The starting design was a helical minibinder of 94 residues, modelled against an SRPBCC domain-containing protein from Nocardia crassostreae.

Target sequence: MTPTRTFTTETVIDAPAEQVWEVLADMERWHRWNIYPFRVRSDLAPGARLWFGPLFPIPFGRFRVVEPGRELAWGGRVGGLFDVTHGLTLEPIAGGGVRLVNREHLTGPLIALIPKAIAPLWCAVIGTFDRGLKRRVRTGESRRRTA

Starting binder sequence: NENIDFGIFLVRFADLVVAMKENEAELKKYKKKKAKGEVDESDAAFEEEIAELQKEVKDLKKYAKKAAKSDDKFMAKVAKKALKYLDEAEEILN

The binder's first helix made most of the contact. Its Ile4, Ile8 and Val11 covered a hydrophobic stretch of target helix from Ala117 to Val125, while its Val18 met the target's Trp33 and Ile35. The binder's acidic Asp15, Glu22, Glu26 and, from the second helix, Glu49 paired with the target's arginines at 131, 135, 136 and 138. All structures and binding effects described here came from a predictive model, and none was measured in a laboratory.

The first step made Ile4Ala, Val11Ala, Ala19Leu and Glu22Tyr in the first helix, and ranked far worse than the start. No reliable pose emerged. The alanines offered less surface to the target's Ala117, Ala124 and Val125, and tyrosine could not replace the salt bridges to its Arg135 and Arg136, but the blame could not be divided.

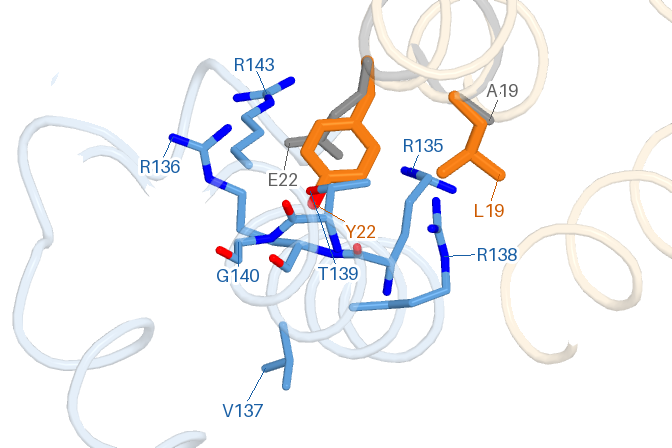
Glu22Tyr and Ala19Leu overlaid on the earlier pose near target Arg135, Arg136 and Arg143, with old side chains gray, new ones orange and target residues blue. In every panel, a dashed line is a polar contact in that particular model; the description keeps to bonds found in a majority of the models.

Next came Asn1Ser, at the binder's tip, and Glu49Thr, which together also ranked far worse. Asn1 had no lasting contact, whereas Glu49 had paired with the target's Arg138. Losing that charge may have mattered in this setting, though the model gave no dependable complex to inspect.

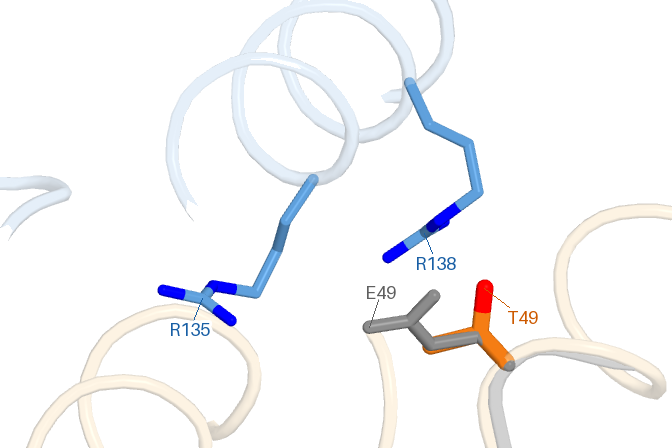
Glu49Thr placed on the earlier pose, beside target Arg135 and Arg138.

Asp15Asn with Glu22Asp ranked worse. Neutral Asn15 still touched the target's Thr128 but gave up the salt bridges to Arg131 and Arg135. The shorter Asp22 held the target's Arg136 while losing Trp33, Arg135 and Arg143. The target's Arg138 also traded binder partners, from Asn23 and Glu26 to Glu52. Thinner charge pairing was a plausible cause.

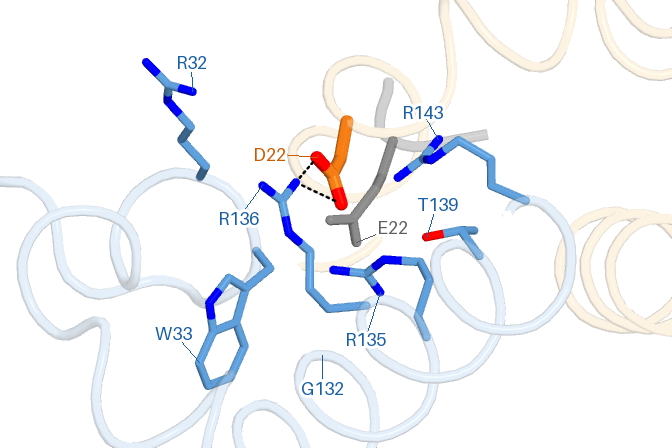
Glu22Asp among target Arg32, Trp33, Arg135 and Arg136.

The variant carrying Ile8Gln and Glu26Gln, both in the first helix, ranked far worse and could not be placed with confidence. Ile8 had nestled against the target's Pro120, Leu121 and Ala124, a greasy surface with little to offer a polar amide. Gln26 also lacked the charge that had paired with the target's Arg138.

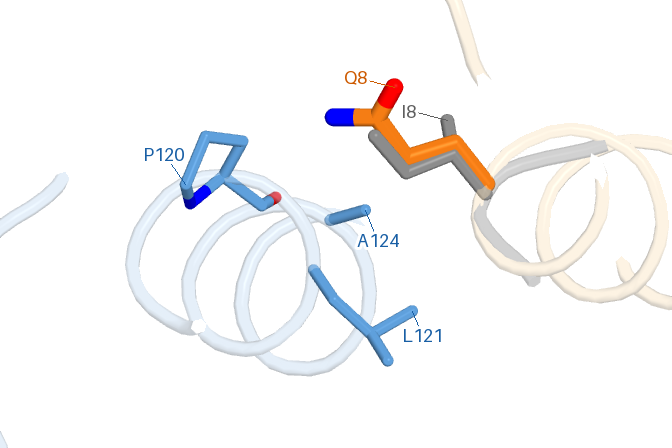
Ile8Gln overlaid on the earlier pose at target Pro120, Leu121 and Ala124.

Gly7Ser and Glu49Asp looked mild, yet ranked far worse. Ser7, in the first helix, rested on the target's Leu121, which glycine had only grazed, and Asp49 kept the salt bridge to its Arg138. The binder's Asn23 and Glu26 both lost their links to that arginine, although this hardly explained so large a drop.

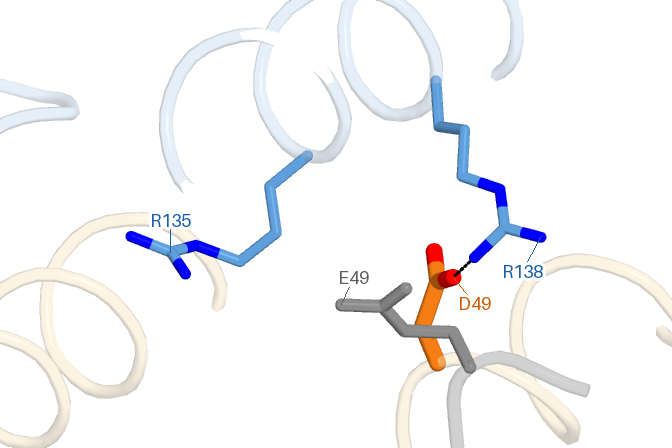
Glu49Asp next to target Arg135 and Arg138.

Asn23Leu in the first helix and Glu56Asp in the second ranked better. Position 23 exchanged a hydrogen bond to the target's Arg138 for packing against Arg135, while binder Glu22 slipped off the target's Trp33. An arginine's charge sits on a hydrocarbon stalk, which can suit a leucine. Position 56 had no stable contact before or after, so Leu23 seemed the likelier contributor, though it was not tested alone. Both mutations were kept, and this design became the current lead.

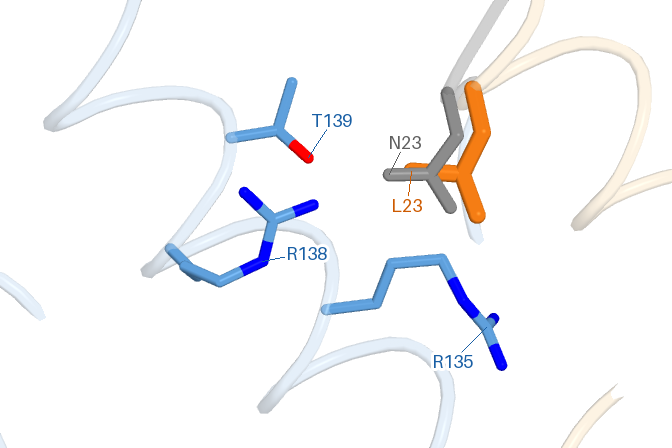
Asn23Leu with target Arg135, Arg138 and Thr139.

Adding Ile4Val, Ala19Gly, Glu22Pro and Glu49Phe produced a design that ranked far worse than the current lead, with no trustworthy pose. Glycine and proline both tend to destabilize a helix, and here they fell in the main binding helix. The salt bridges from Glu22 to the target's Arg136 and Arg143, and from Glu49 to its Arg138, also became impossible, and valine offered less bulk to its Ala117 and Ile118.

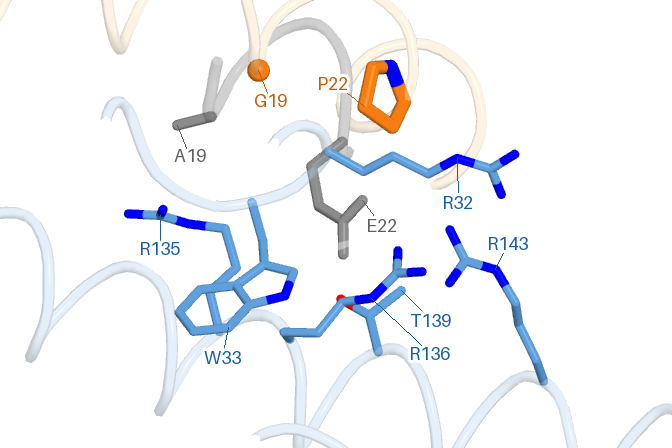
Glu22Pro and Ala19Gly set on the earlier pose near target Trp33, Arg135 and Arg136.

Ala14Val, Ala19Glu, Glu22Leu and Glu49Tyr likewise ranked far worse. The two first-helix alanines had fitted against the target's Ile35 and Arg135, so larger side chains may have crowded them, and the other mutations removed acids facing its arginines. The placement was too uncertain to say which mattered.

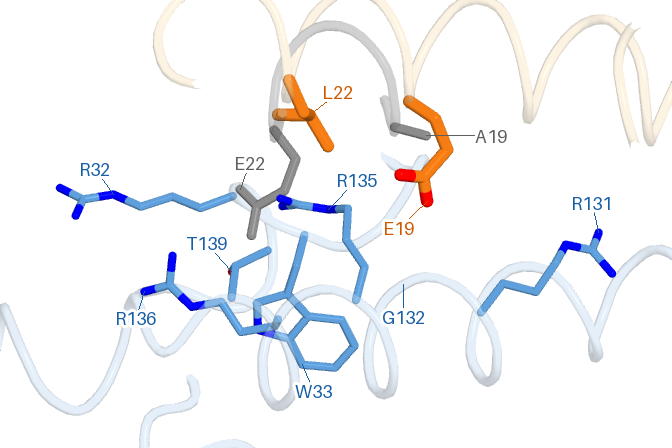
Glu22Leu and Ala19Glu near target Arg32, Trp33, Arg135 and Arg136.

The following step combined Ala19Ser, Glu22Leu, Leu23Lys and Glu49Tyr, and ranked far worse. New contacts did form: Ser19 hydrogen-bonded to the target's Arg135, Lys23 to its Thr139, Leu22 leaned on its Arg32 and Trp33, and Tyr49 on its Arg135 and Thr139. But the salt bridges from binder positions 22, 26 and 49 vanished, with only Glu52 gaining one, and Lys23 sat near the target's positive Arg143. The added contacts apparently did not make up for the poorer charge match.

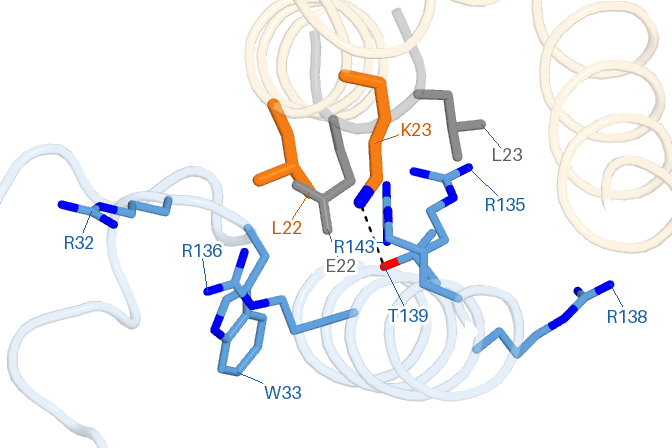
Glu22Leu and Leu23Lys facing target Arg32, Trp33, Thr139 and Arg143.

With Gly7Gln, Leu23Phe, Glu26Asp and Glu49Asp, the binder ranked worse. Gln7 reached the target's Leu121, Phe23 stayed on its Arg135, Asp49 held its Arg138, and Asp26 switched from Arg138 to Arg143. The cost may have lain elsewhere, as binder Val11 left the target's Ala124 and binder Glu22 stopped nestling against Arg135 and Arg136, despite regaining Trp33.

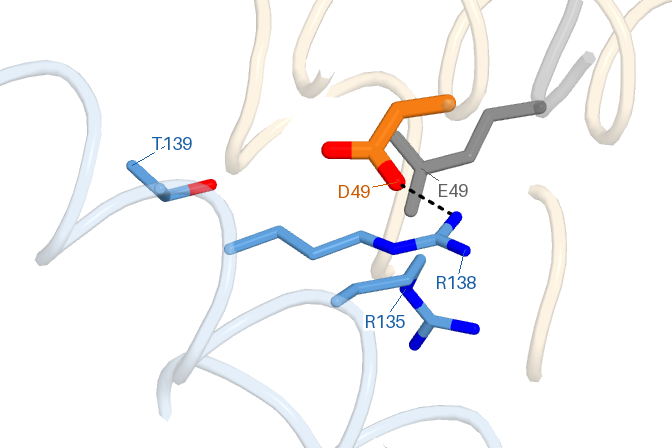
Glu49Asp alongside target Arg135, Arg138 and Thr139.

Val11Ala, Glu22Asp, Glu26Lys and Glu49Thr together ranked better, giving a new current lead with all four carried forward. Ala11 only brushed the target's Val125 and Thr128, and binder Ile4 left its Ala117. Asp22 kept the salt bridge to the target's Arg136 and touched Arg32. Lys26 gave up the target's Arg138 and hydrogen-bonded to the backbone of Thr139, while Thr49 settled against Arg135 and Thr139. The binder's Leu23 reached Thr139 too, and its Ala45 and Glu48 met Arg138.

This closer fit around the target's Arg138 and Thr139 perhaps outweighed two like-charge approaches, binder Asp22 to target Glu141 and binder Lys26 to target Arg143. Three of these mutations had already appeared in designs that ranked worse, so a poor combination need not condemn each of its parts.

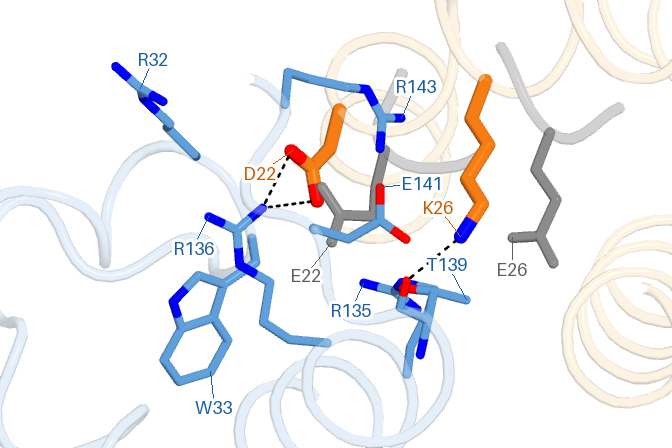
Glu22Asp and Glu26Lys near target Arg136, Thr139, Glu141 and Arg143.

Ala51Lys in the second helix and Glu88Lys in the third ranked about level with the current lead, and were not kept. Neither position engaged the target in either form, which probably explained why the added positive charge made little difference.

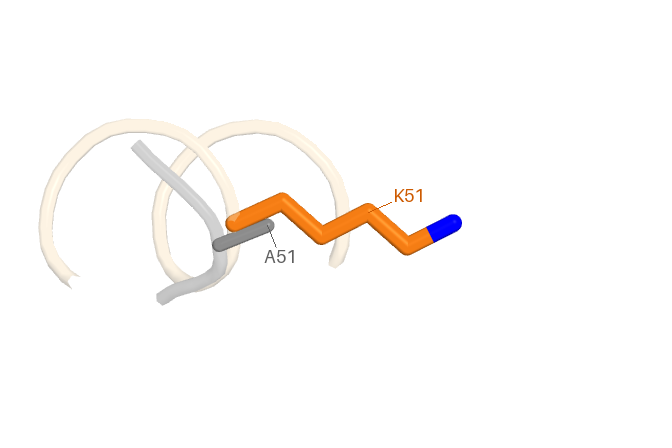
Ala51Lys, with no target residue close enough to draw.

Ile8Val, Asp15Gln, Leu23Phe and Asp56Glu ranked far worse, leaving no credible pose. Valine trimmed the side chain that met the target's Pro120, Leu121 and Ala124, and glutamine removed the charge that paired with its Arg131 and Arg135. Leu23's seat on the target's Arg135 and Thr139 may also have been disturbed, along with the salt bridge Asp56 by now made to its Arg131.

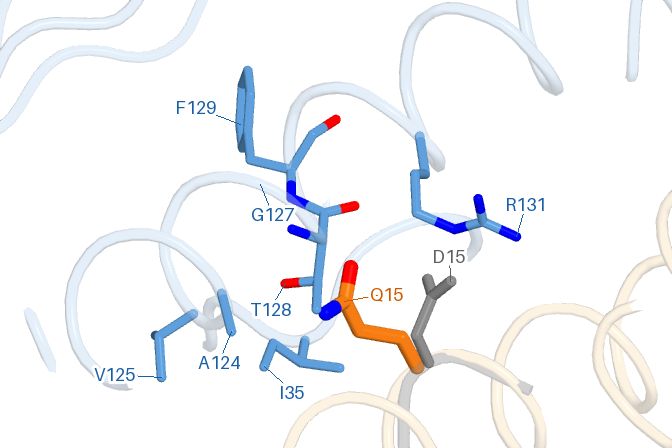
Asp15Gln overlaid on the earlier pose near target Thr128 and Arg131.

Another step brought Ala19Glu, Lys26Leu, Glu48Trp and Asp56Tyr, and ranked far worse. Leucine could not supply Lys26's hydrogen bond to the target's Thr139, and bulky rings replaced second-helix acids beside its Arg138 and Arg131. Glu19 might in principle have paired with the target's Arg135, but no convincing complex appeared.

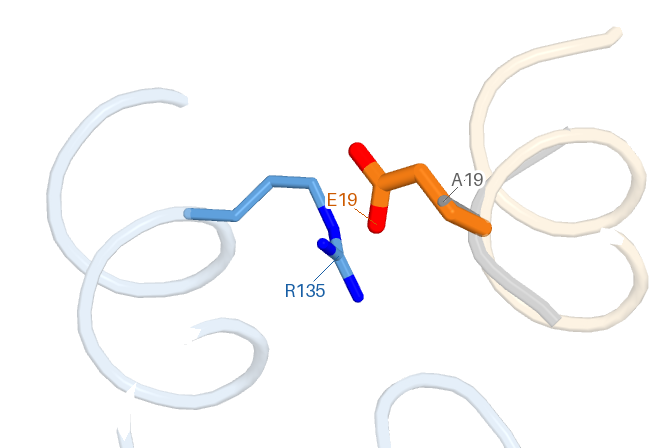
Ala19Glu placed on the earlier pose beside target Arg135.

Lys26Met with Glu52Asp ranked far worse as well, and the binder's position became uncertain. Methionine is nearly as long as lysine but lacks the amino group that had bonded to the backbone of the target's Thr139. Aspartate shortened the second-helix acid that reached its Arg138.

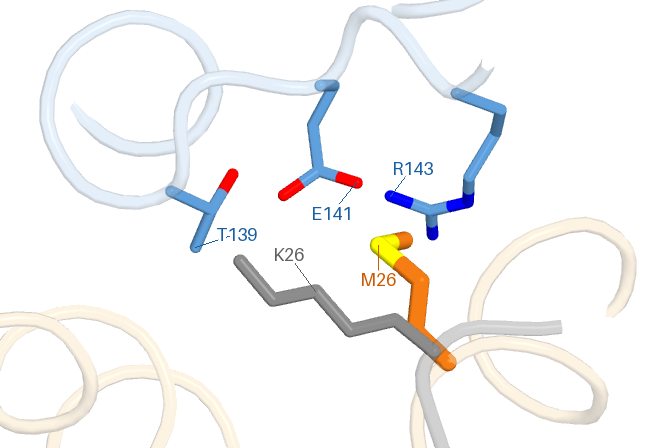
Lys26Met set on the earlier pose near target Thr139, Glu141 and Arg143.

Ala25Glu, Ala45Gly, Glu52Asp and Glu88Lys left the ranking essentially unchanged, so the current lead stayed. Binder positions 25 and 88 made no lasting contact. Gly45 only skimmed the target's Arg138 and Arg143, and binder Glu48 lost touch with Arg138, but Asp52 preserved the salt bridge to it. That tolerance suggested Lys26Met had been the more damaging half of the previous step.

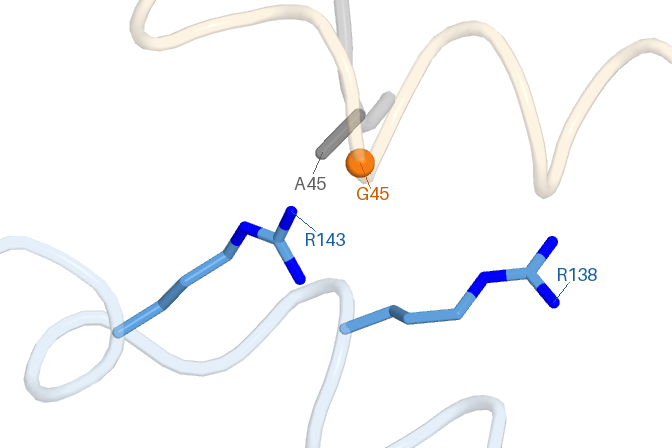
Ala45Gly beside target Arg138 and Arg143.

Ile8Ser and Lys26Arg ranked far worse, without a dependable pose. Small, polar serine was a poor chemical match for the target's Pro120, Leu121 and Ala124. Arginine kept the charge at position 26 but put a broader group near the target's Thr139 and positive Arg143. Either could have contributed.

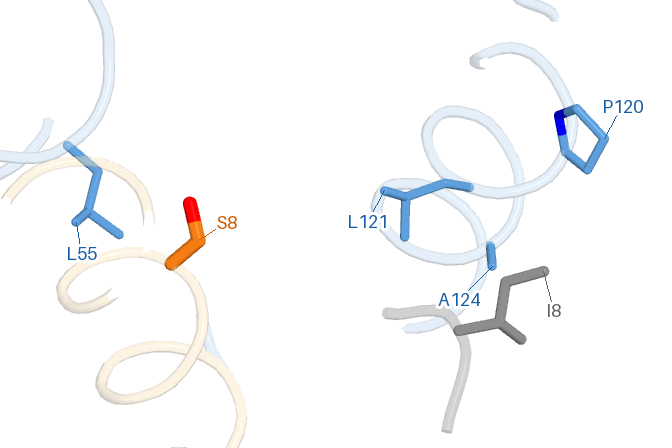
Ile8Ser overlaid on the earlier pose among target Leu55, Pro120, Leu121 and Ala124.

The best design overall therefore carried Val11Ala, Glu22Asp, Asn23Leu, Glu26Lys, Glu49Thr and Glu56Asp. It ranked far better than the start, and its interface was predicted with confidence.

Final binder sequence: NENIDFGIFLARFADLVVAMKDLEAKLKKYKKKKAKGEVDESDAAFEETIAELQKDVKDLKKYAKKAAKSDDKFMAKVAKKALKYLDEAEEILN

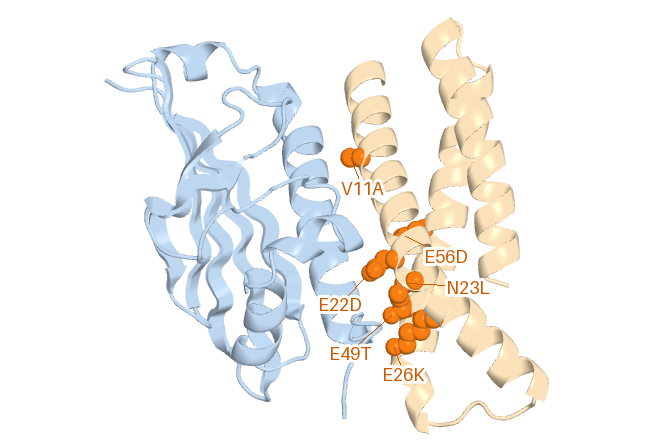
The whole final complex, with the target pale blue, the binder pale orange and side chains that differ from the start as orange spheres.

For this target, the predictions favored a helix that was hydrophobic at one end and partly acidic further along. In the final model, binder Ile4 and Ile8 covered the target's Ile118, Pro120, Leu121 and Ala124, and binder Val18 met its Trp33 and Asn34. Binder Asp15 and Asp56 paired with the target's Arg131, Asp15 also with Arg135, Asp22 with Arg136, and Glu52 with Arg138, where aspartate served too.

More acid was not always better. Around the target's Arg135 and Thr139, the predictions favored a small Ala19, a hydrophobic Leu23 and a compact Thr49 on the binder, with Lys26 donating a hydrogen bond to the target backbone.

The changes to avoid were smaller or polar residues at binder position 8, neutral ones at 15 and 22, replacements for Ala19 or for Lys26 once installed, and helix breakers in the first helix. Each appeared only in designs that ranked worse, but always alongside other mutations, so these remain inferences from predicted combinations.